The target is a type II toxin-antitoxin system RelE/ParE family toxin from Sedimentibacter sp.

Target sequence: MTMKISILRLAKDDLKEIHIHLSGFGEKPSEKFRESFKKFCTNVKDNPPMYGQYKYNPVYRKAVILYDYLIFYQVDEDNNTVKIYRVLHGKRNTENFI

Starting antibody Fv, with heavy (HC) and light (LC) chains each numbered sequentially: VH: DVQLQESGPSLVKPSQTLSLTCSVTGDSITSGFWSWIRKFPGNRLEYMGYVSYLGNIFYNPSLKSRISITRDTSKNQYYLDLNSVTTEDTATYYCANEPGSYWGQGTLVTVSA VL: DIVLTQSPATLSVTPGNSVSLSCRASQSVVDFVHWYQQKSHESPRLLIKATDELVSGIPSRFSGSGSGTDFTLSINSVETEDFGMYFCQQIGRYPLTFGGGTKLEIK

A model of the two together, with the target as the first chain:
Amino acid sequence: MTMKISILRLAKDDLKEIHIHLSGFGEKPSEKFRESFKKFCTNVKDNPPMYGQYKYNPVYRKAVILYDYLIFYQVDEDNNTVKIYRVLHGKRNTENFI
Amino acid sequence: DVQLQESGPSLVKPSQTLSLTCSVTGDSITSGFWSWIRKFPGNRLEYMGYVSYLGNIFYNPSLKSRISITRDTSKNQYYLDLNSVTTEDTATYYCANEPGSYWGQGTLVTVSA
Amino acid sequence: DIVLTQSPATLSVTPGNSVSLSCRASQSVVDFVHWYQQKSHESPRLLIKATDELVSGIPSRFSGSGSGTDFTLSINSVETEDFGMYFCQQIGRYPLTFGGGTKLEIK
């Protein structure tokens, strides 16, 4: 059974910021990030608990993808949905954003 | 047509705080990522940190709690404070956008007793 | 931190000849480097983005290549305005880091 992906408003805004930033460094860095994010989505649709729980708030799971970006998500089994809450750079204080 | 210009003192005494201003024209600092980079004698460059268009901050861990980067969007300026300086902080300081497309002209800061 | 090692430290060349400048990363997680030129009394000037993407306005005699840990800036038929310092910068991991530079000087 394939889960649905729901990208919440804050995560959509995070992804827009990342695109703007990485596109400044070049076309290839931006493209590789998009591919890494797509691979995450494919993996988590097939295996939603693939990544471990977030130490400081275990309601969320945390994945690390290309360029040290962190994806915070939750598996909503009742609605067959993986909800992506934030996509943040790993050098920020992530406890303050979740 | 984006221009950055550093300003501040050229001489700072040890243990004091080094304070610099970057004035940006031709673009808004609420657009993009804005960084500080320094060049030591002997041509070694060090990335110090950034402030983003949302006001988010990154500091190089090598500078620990000594560094502060702030901004004033109404003046289109961002700032570097480096506290507790030693002679090892003598360098040319640059402001730049993060992709590195635009740099200020650089300002030499000497730390000397 | 990712260490970038540039070699040679100094490269003497007669105008008209071609040169290659090396930048090697301490870890294979570096995907891309930027290349900068810095002439005396000037700020760094971005030449190449993301290893091989030539910046608009930079002469086509400049090119970049490489992958993994090994990156190269090539200058075909060096001109007198090309003398100065050249730096690579890795853009894959924070803090961003620079190589120690290569000085290109007239032979």

Every structure here, and every verdict on binding, is computed rather than measured.

## Variant 1

We begin with two LC swaps, phenylalanine 32 to tyrosine and glycine 92 to asparagine. Predicted binding is far weaker. In the starting design, LC Phe32 in CDR-L1 rests against the target's helical Lys28, Pro29 and Lys32, while LC Gly92 in CDR-L3 grazes its Tyr67. Both replacements add bulk and polarity, but the variant cannot be placed reliably, so we cannot tell which matters.

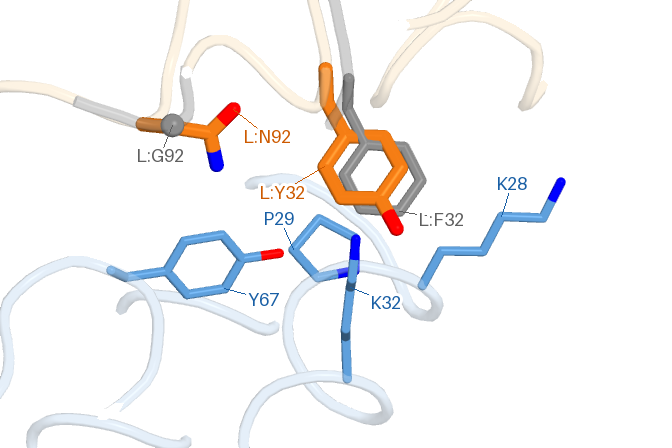
LC phenylalanine 32 to tyrosine and glycine 92 to asparagine, with old side chains gray, new ones orange, and target Lys28, Pro29, Lys32 and Tyr67 blue. Here and below, any dashes link polar atoms that lie close in one sampled model; the description keeps to bonds found in a majority of the models.

## Variant 2

Now pair HC proline 99 to glycine with LC glycine 92 to asparagine. This is expected to enhance affinity, and becomes the current lead. In CDR-H3, proline's packing on target Gly24 gives way to glancing contact with Gly24 and Phe25. LC Asn92 settles against target Tyr67, though HC Phe58 loses target Lys91. Neither swap can claim the credit alone, but tolerance of asparagine here casts suspicion on the earlier LC Tyr32.

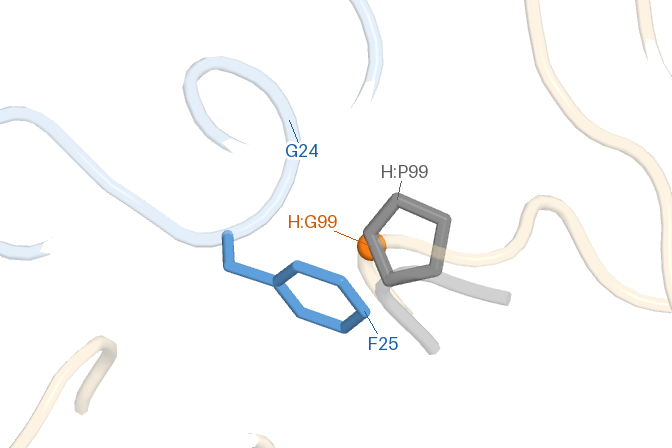
HC proline 99 to glycine, beside target Gly24 and Phe25.

## Variant 3

Changing LC glutamate 53 to arginine brings a large predicted loss. This CDR-L2 glutamate lies against target Gly26 and Glu27 and hydrogen-bonds to the backbone of Glu27 and Lys28. Arginine yields no dependable complex, plausibly because its side chain cannot accept hydrogen bonds from backbone amides.

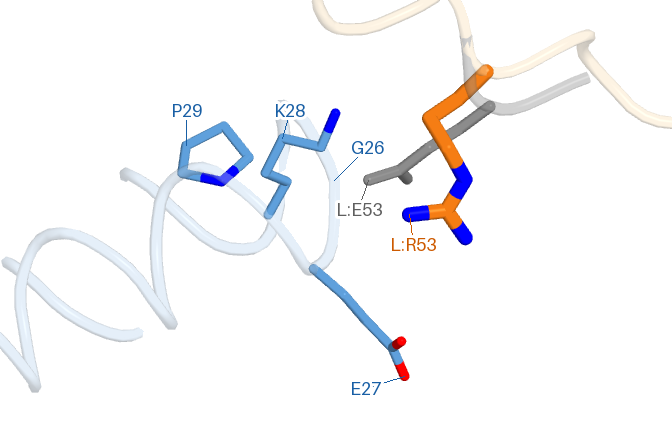
LC glutamate 53 to arginine, near target Gly26, Glu27, Lys28 and Pro29.

## Variant 4

With HC tyrosine 50 to histidine, the design scores far below the current lead. The CDR-H2 tyrosine both leans on and hydrogen-bonds to Arg92, in a target loop. The shorter histidine may not reach, though the modelled arrangement is too uncertain to show this.

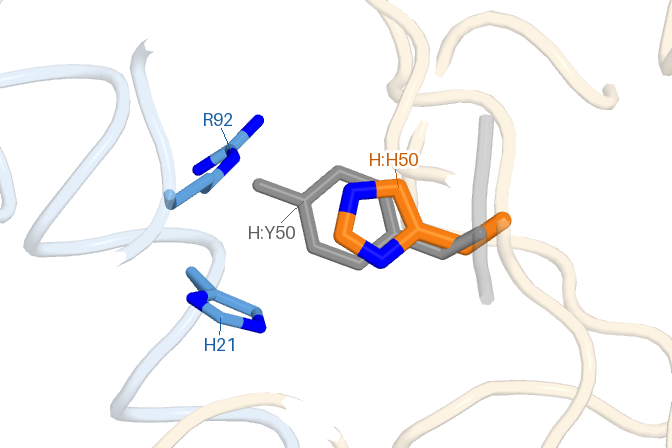
HC tyrosine 50 to histidine, with target His21 and Arg92.

## Variant 5

Two HC swaps come together, phenylalanine 58 to tyrosine and glutamate 98 to glycine. They are expected to reduce affinity sharply. HC Phe58 in CDR-H2 normally meets target Arg92, while HC Glu98 in CDR-H3 hydrogen-bonds to target His21 and touches Phe25. No trustworthy pose emerges, and either the added hydroxyl or a loop loosened by glycine could be responsible.

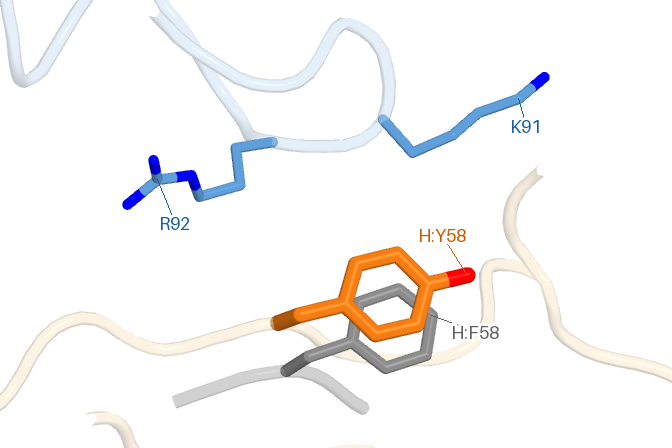
HC phenylalanine 58 to tyrosine, near target Lys91 and Arg92.

## Variant 6

Take LC isoleucine 91 to leucine. Predicted binding is weaker. Both isomers contact target Phe25 from CDR-L3, but the surroundings shift. LC Phe32 trades target Lys28 for Leu22 and Phe25, and hydrogen bonds disappear from HC Ser52 to target Glu17 and from HC Glu98 to target His21. Isoleucine's branching seems to suit this spot better.

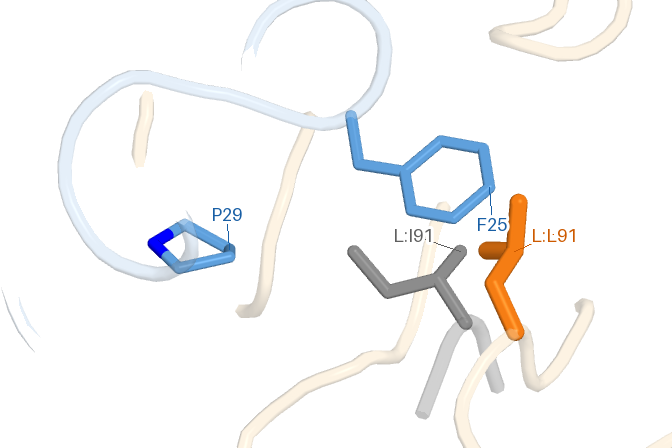
LC isoleucine 91 to leucine, beside target Phe25 and Pro29.

## Variant 7

Combining HC tyrosine 50 to phenylalanine with LC isoleucine 91 to leucine is far inferior by the score. The original residues engage target Arg92 and Phe25 respectively, and the variant has no credible placement. Leucine alone costs less, which suggests that removing the tyrosine's hydrogen-bonding hydroxyl adds to the damage.

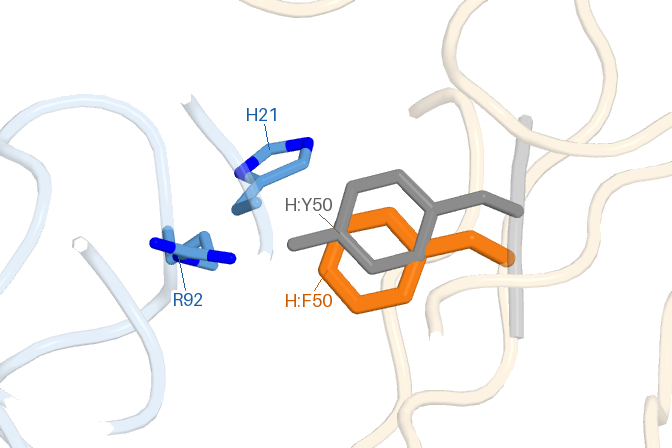
HC tyrosine 50 to phenylalanine, with target His21 and Arg92.

## Variant 8

LC histidine 34 to valine leaves predicted binding about the same, and is not kept. Either side chain reaches target Phe25 from CDR-L1, so nonpolar contact may suffice. HC Tyr50 and Phe58 lose target Arg92, while other contacts appear, including LC Lys49 on target Phe25. So the Arg92 hydrogen bond may not fully explain tyrosine's value.

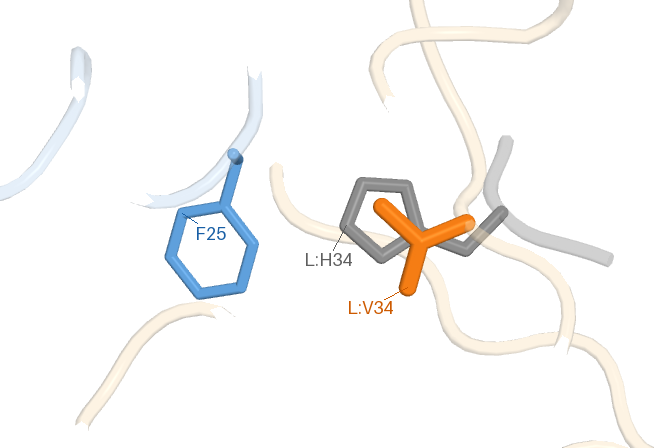
LC histidine 34 to valine, next to target Phe25.

## Variant 9

Next come HC phenylalanine 33 to alanine and LC glutamate 53 to aspartate. The predicted loss is large. HC Phe33 in CDR-H1 covers Glu17, Ile20 and His21 on a target helix, while LC Glu53 holds the backbone of target Glu27 and Lys28. Neither replacement maintains contact. Both are probably too short, though we cannot separate their effects.

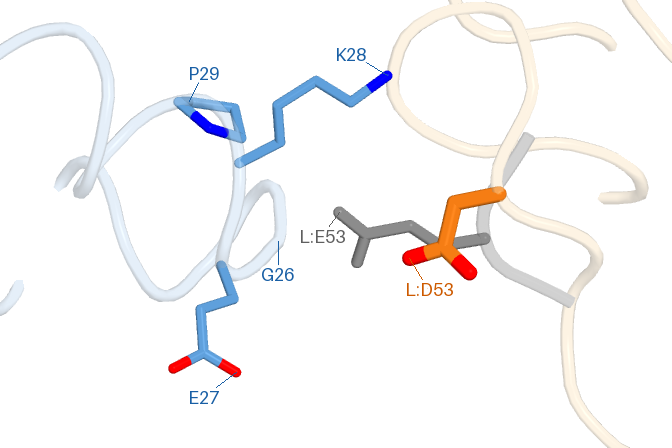
LC glutamate 53 to aspartate, near target Gly26, Glu27, Lys28 and Pro29.

## Variant 10

Swapping LC aspartate 52 to glutamate scores about level with the current lead, which stays. Both acids form a salt bridge from CDR-L2 to target Lys28, whose flexible side chain presumably accommodates either length. LC Glu53 also ends up near the like-charged target Glu27, with no evident net cost.

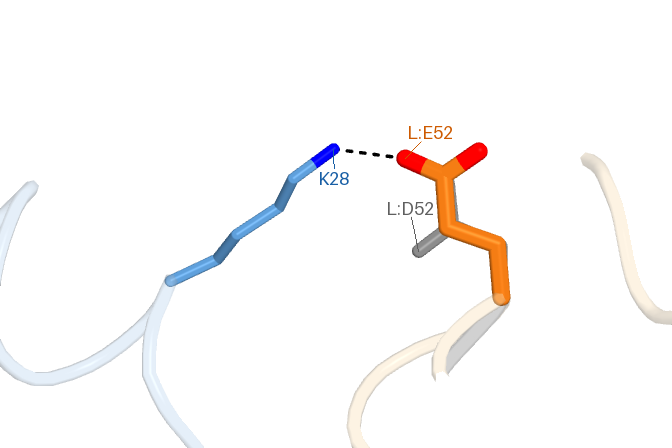
LC aspartate 52 to glutamate, facing target Lys28.

## Variant 11

HC glutamate 98 to tyrosine is expected to reduce affinity greatly. Glutamate fits against target His21 and Phe25, whereas tyrosine leaves the binding arrangement unresolved. A bulky, rigid ring may not have room there.

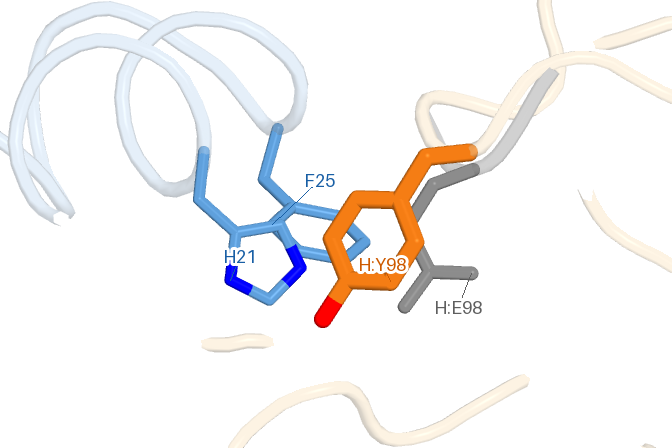
HC glutamate 98 to tyrosine, laid onto the earlier design's pose near target His21 and Phe25.

## Variant 12

Consider LC phenylalanine 32 to leucine. It gives a predicted gain and becomes the current lead. Leucine keeps target Pro29, gives up Lys28 and Lys32, and picks up Tyr67. LC Val30 also reaches that tyrosine, and the LC Asn92 backbone hydrogen-bonds to target His89. The smaller side chain may let the LC sit more snugly, outweighing lost HC hydrogen bonds to target Glu17 and His21.

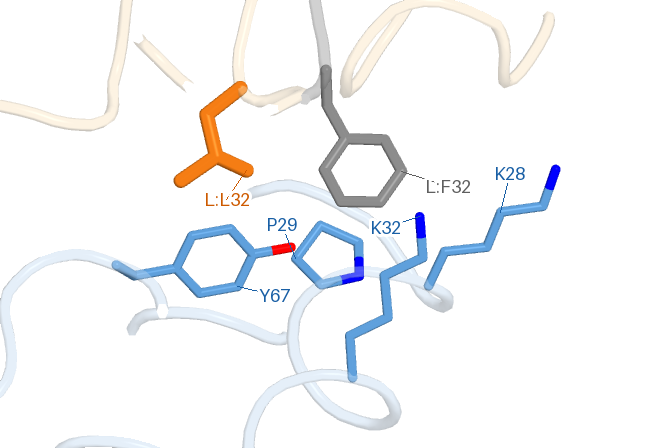
LC phenylalanine 32 to leucine, among target Lys28, Pro29, Lys32 and Tyr67.

## Variant 13

LC arginine 93 to serine is superior by the score, so we carry it forward. This CDR-L3 arginine forms a salt bridge with target Asp68 in the starting design, but by now only brushes it. Serine lightly touches target His89 and Lys91, and LC Tyr94 gains contact with that lysine. Removing a long, positive side chain may ease the approach to this basic patch.

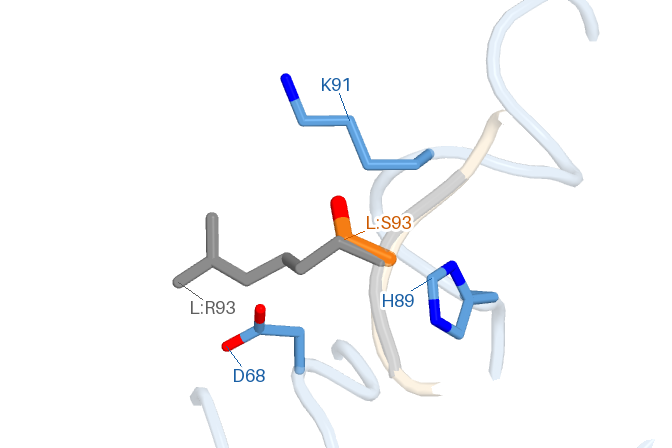
LC arginine 93 to serine, with target Asp68, His89 and Lys91.

## Variant 14

With LC serine 93 to glutamate and LC tyrosine 94 to histidine, predicted binding is much weaker. Glutamate contacts target Lys91 more fully than serine, but brings negative charge close to Asp68. Histidine only skims target His21, where tyrosine makes a hydrogen bond and spreads across His21, Lys91 and Arg92. Repulsion and lost packing could both contribute.

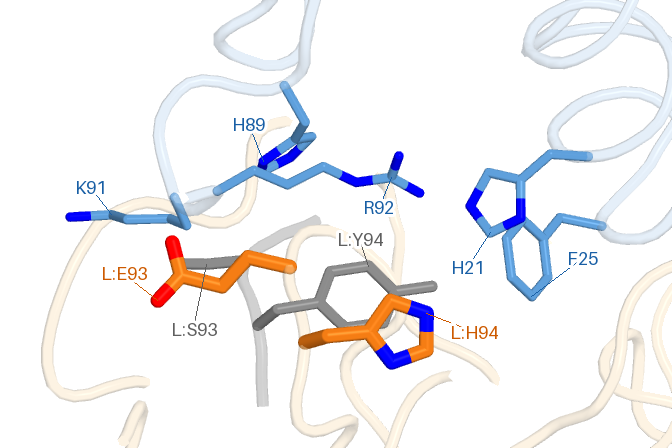
LC serine 93 to glutamate and tyrosine 94 to histidine, with target His21, Phe25, His89, Lys91 and Arg92.

## Variant 15

HC glutamate 98 to serine is expected to leave affinity essentially unchanged, and the current lead stands. Glutamate here touches target Phe25 but no longer hydrogen-bonds to His21, so serine's fainter contact with Phe25 apparently sacrifices little.

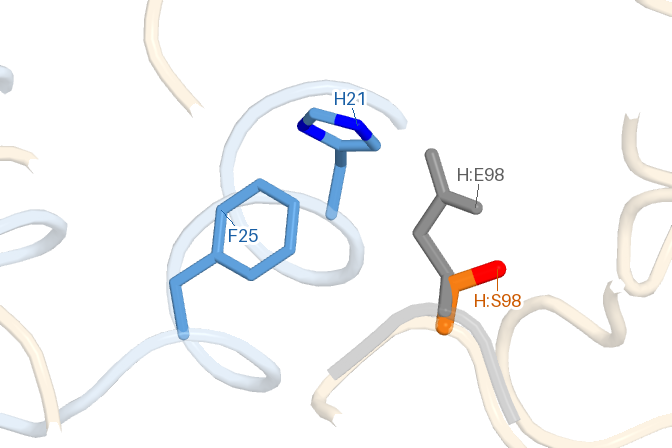
HC glutamate 98 to serine, near target His21 and Phe25.

## The resulting design

The best design is variant 13, with far stronger predicted binding than the start. It carries HC proline 99 to glycine, LC glycine 92 to asparagine, LC phenylalanine 32 to leucine and LC arginine 93 to serine.

Its sequence: VH: DVQLQESGPSLVKPSQTLSLTCSVTGDSITSGFWSWIRKFPGNRLEYMGYVSYLGNIFYNPSLKSRISITRDTSKNQYYLDLNSVTTEDTATYYCANEGGSYWGQGTLVTVSA VL: DIVLTQSPATLSVTPGNSVSLSCRASQSVVDLVHWYQQKSHESPRLLIKATDELVSGIPSRFSGSGSGTDFTLSINSVETEDFGMYFCQQINSYPLTFGGGTKLEIK

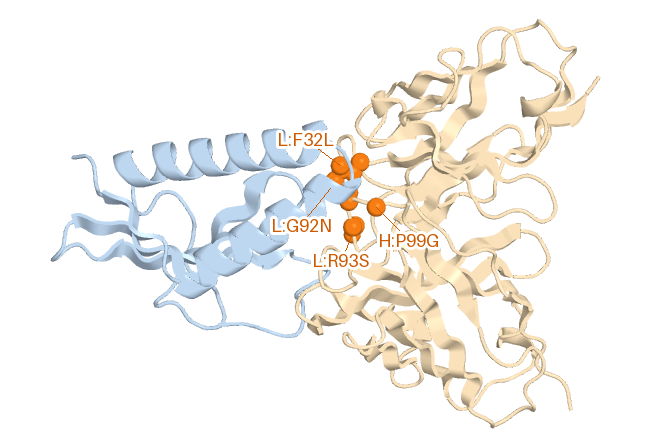
The whole final complex, with the target pale blue, the binder pale orange, and side chains that differ from the start as orange spheres.

So what does this target want? The predictions favor nonpolar packing around its Phe25, Pro29 and Tyr67, with isoleucine at LC 91, leucine at LC 32, and histidine or valine at LC 34. They favor keeping the aromatics: HC Phe33 and Tyr53 on the helix bearing target Glu17, HC Tyr50 and Phe58 at target Arg92, and LC Tyr94 spanning target His21, Lys91 and Arg92.

Acids suit the target's helical lysines. LC Asp31 pairs with Lys32, either acid at LC 52 pairs with Lys28, and LC Glu53 holds the nearby backbone. Small serine is preferred at LC 93, alongside the pairing of LC Asn92 and HC Gly99.

The predictions argue against bulk at HC 98, arginine at LC 53, and replacing HC Tyr50. On the less certain evidence of paired swaps, they also discourage tyrosine at LC 32, shortening HC Phe33, LC Glu53 or LC Tyr94, and placing an acid beside target Asp68.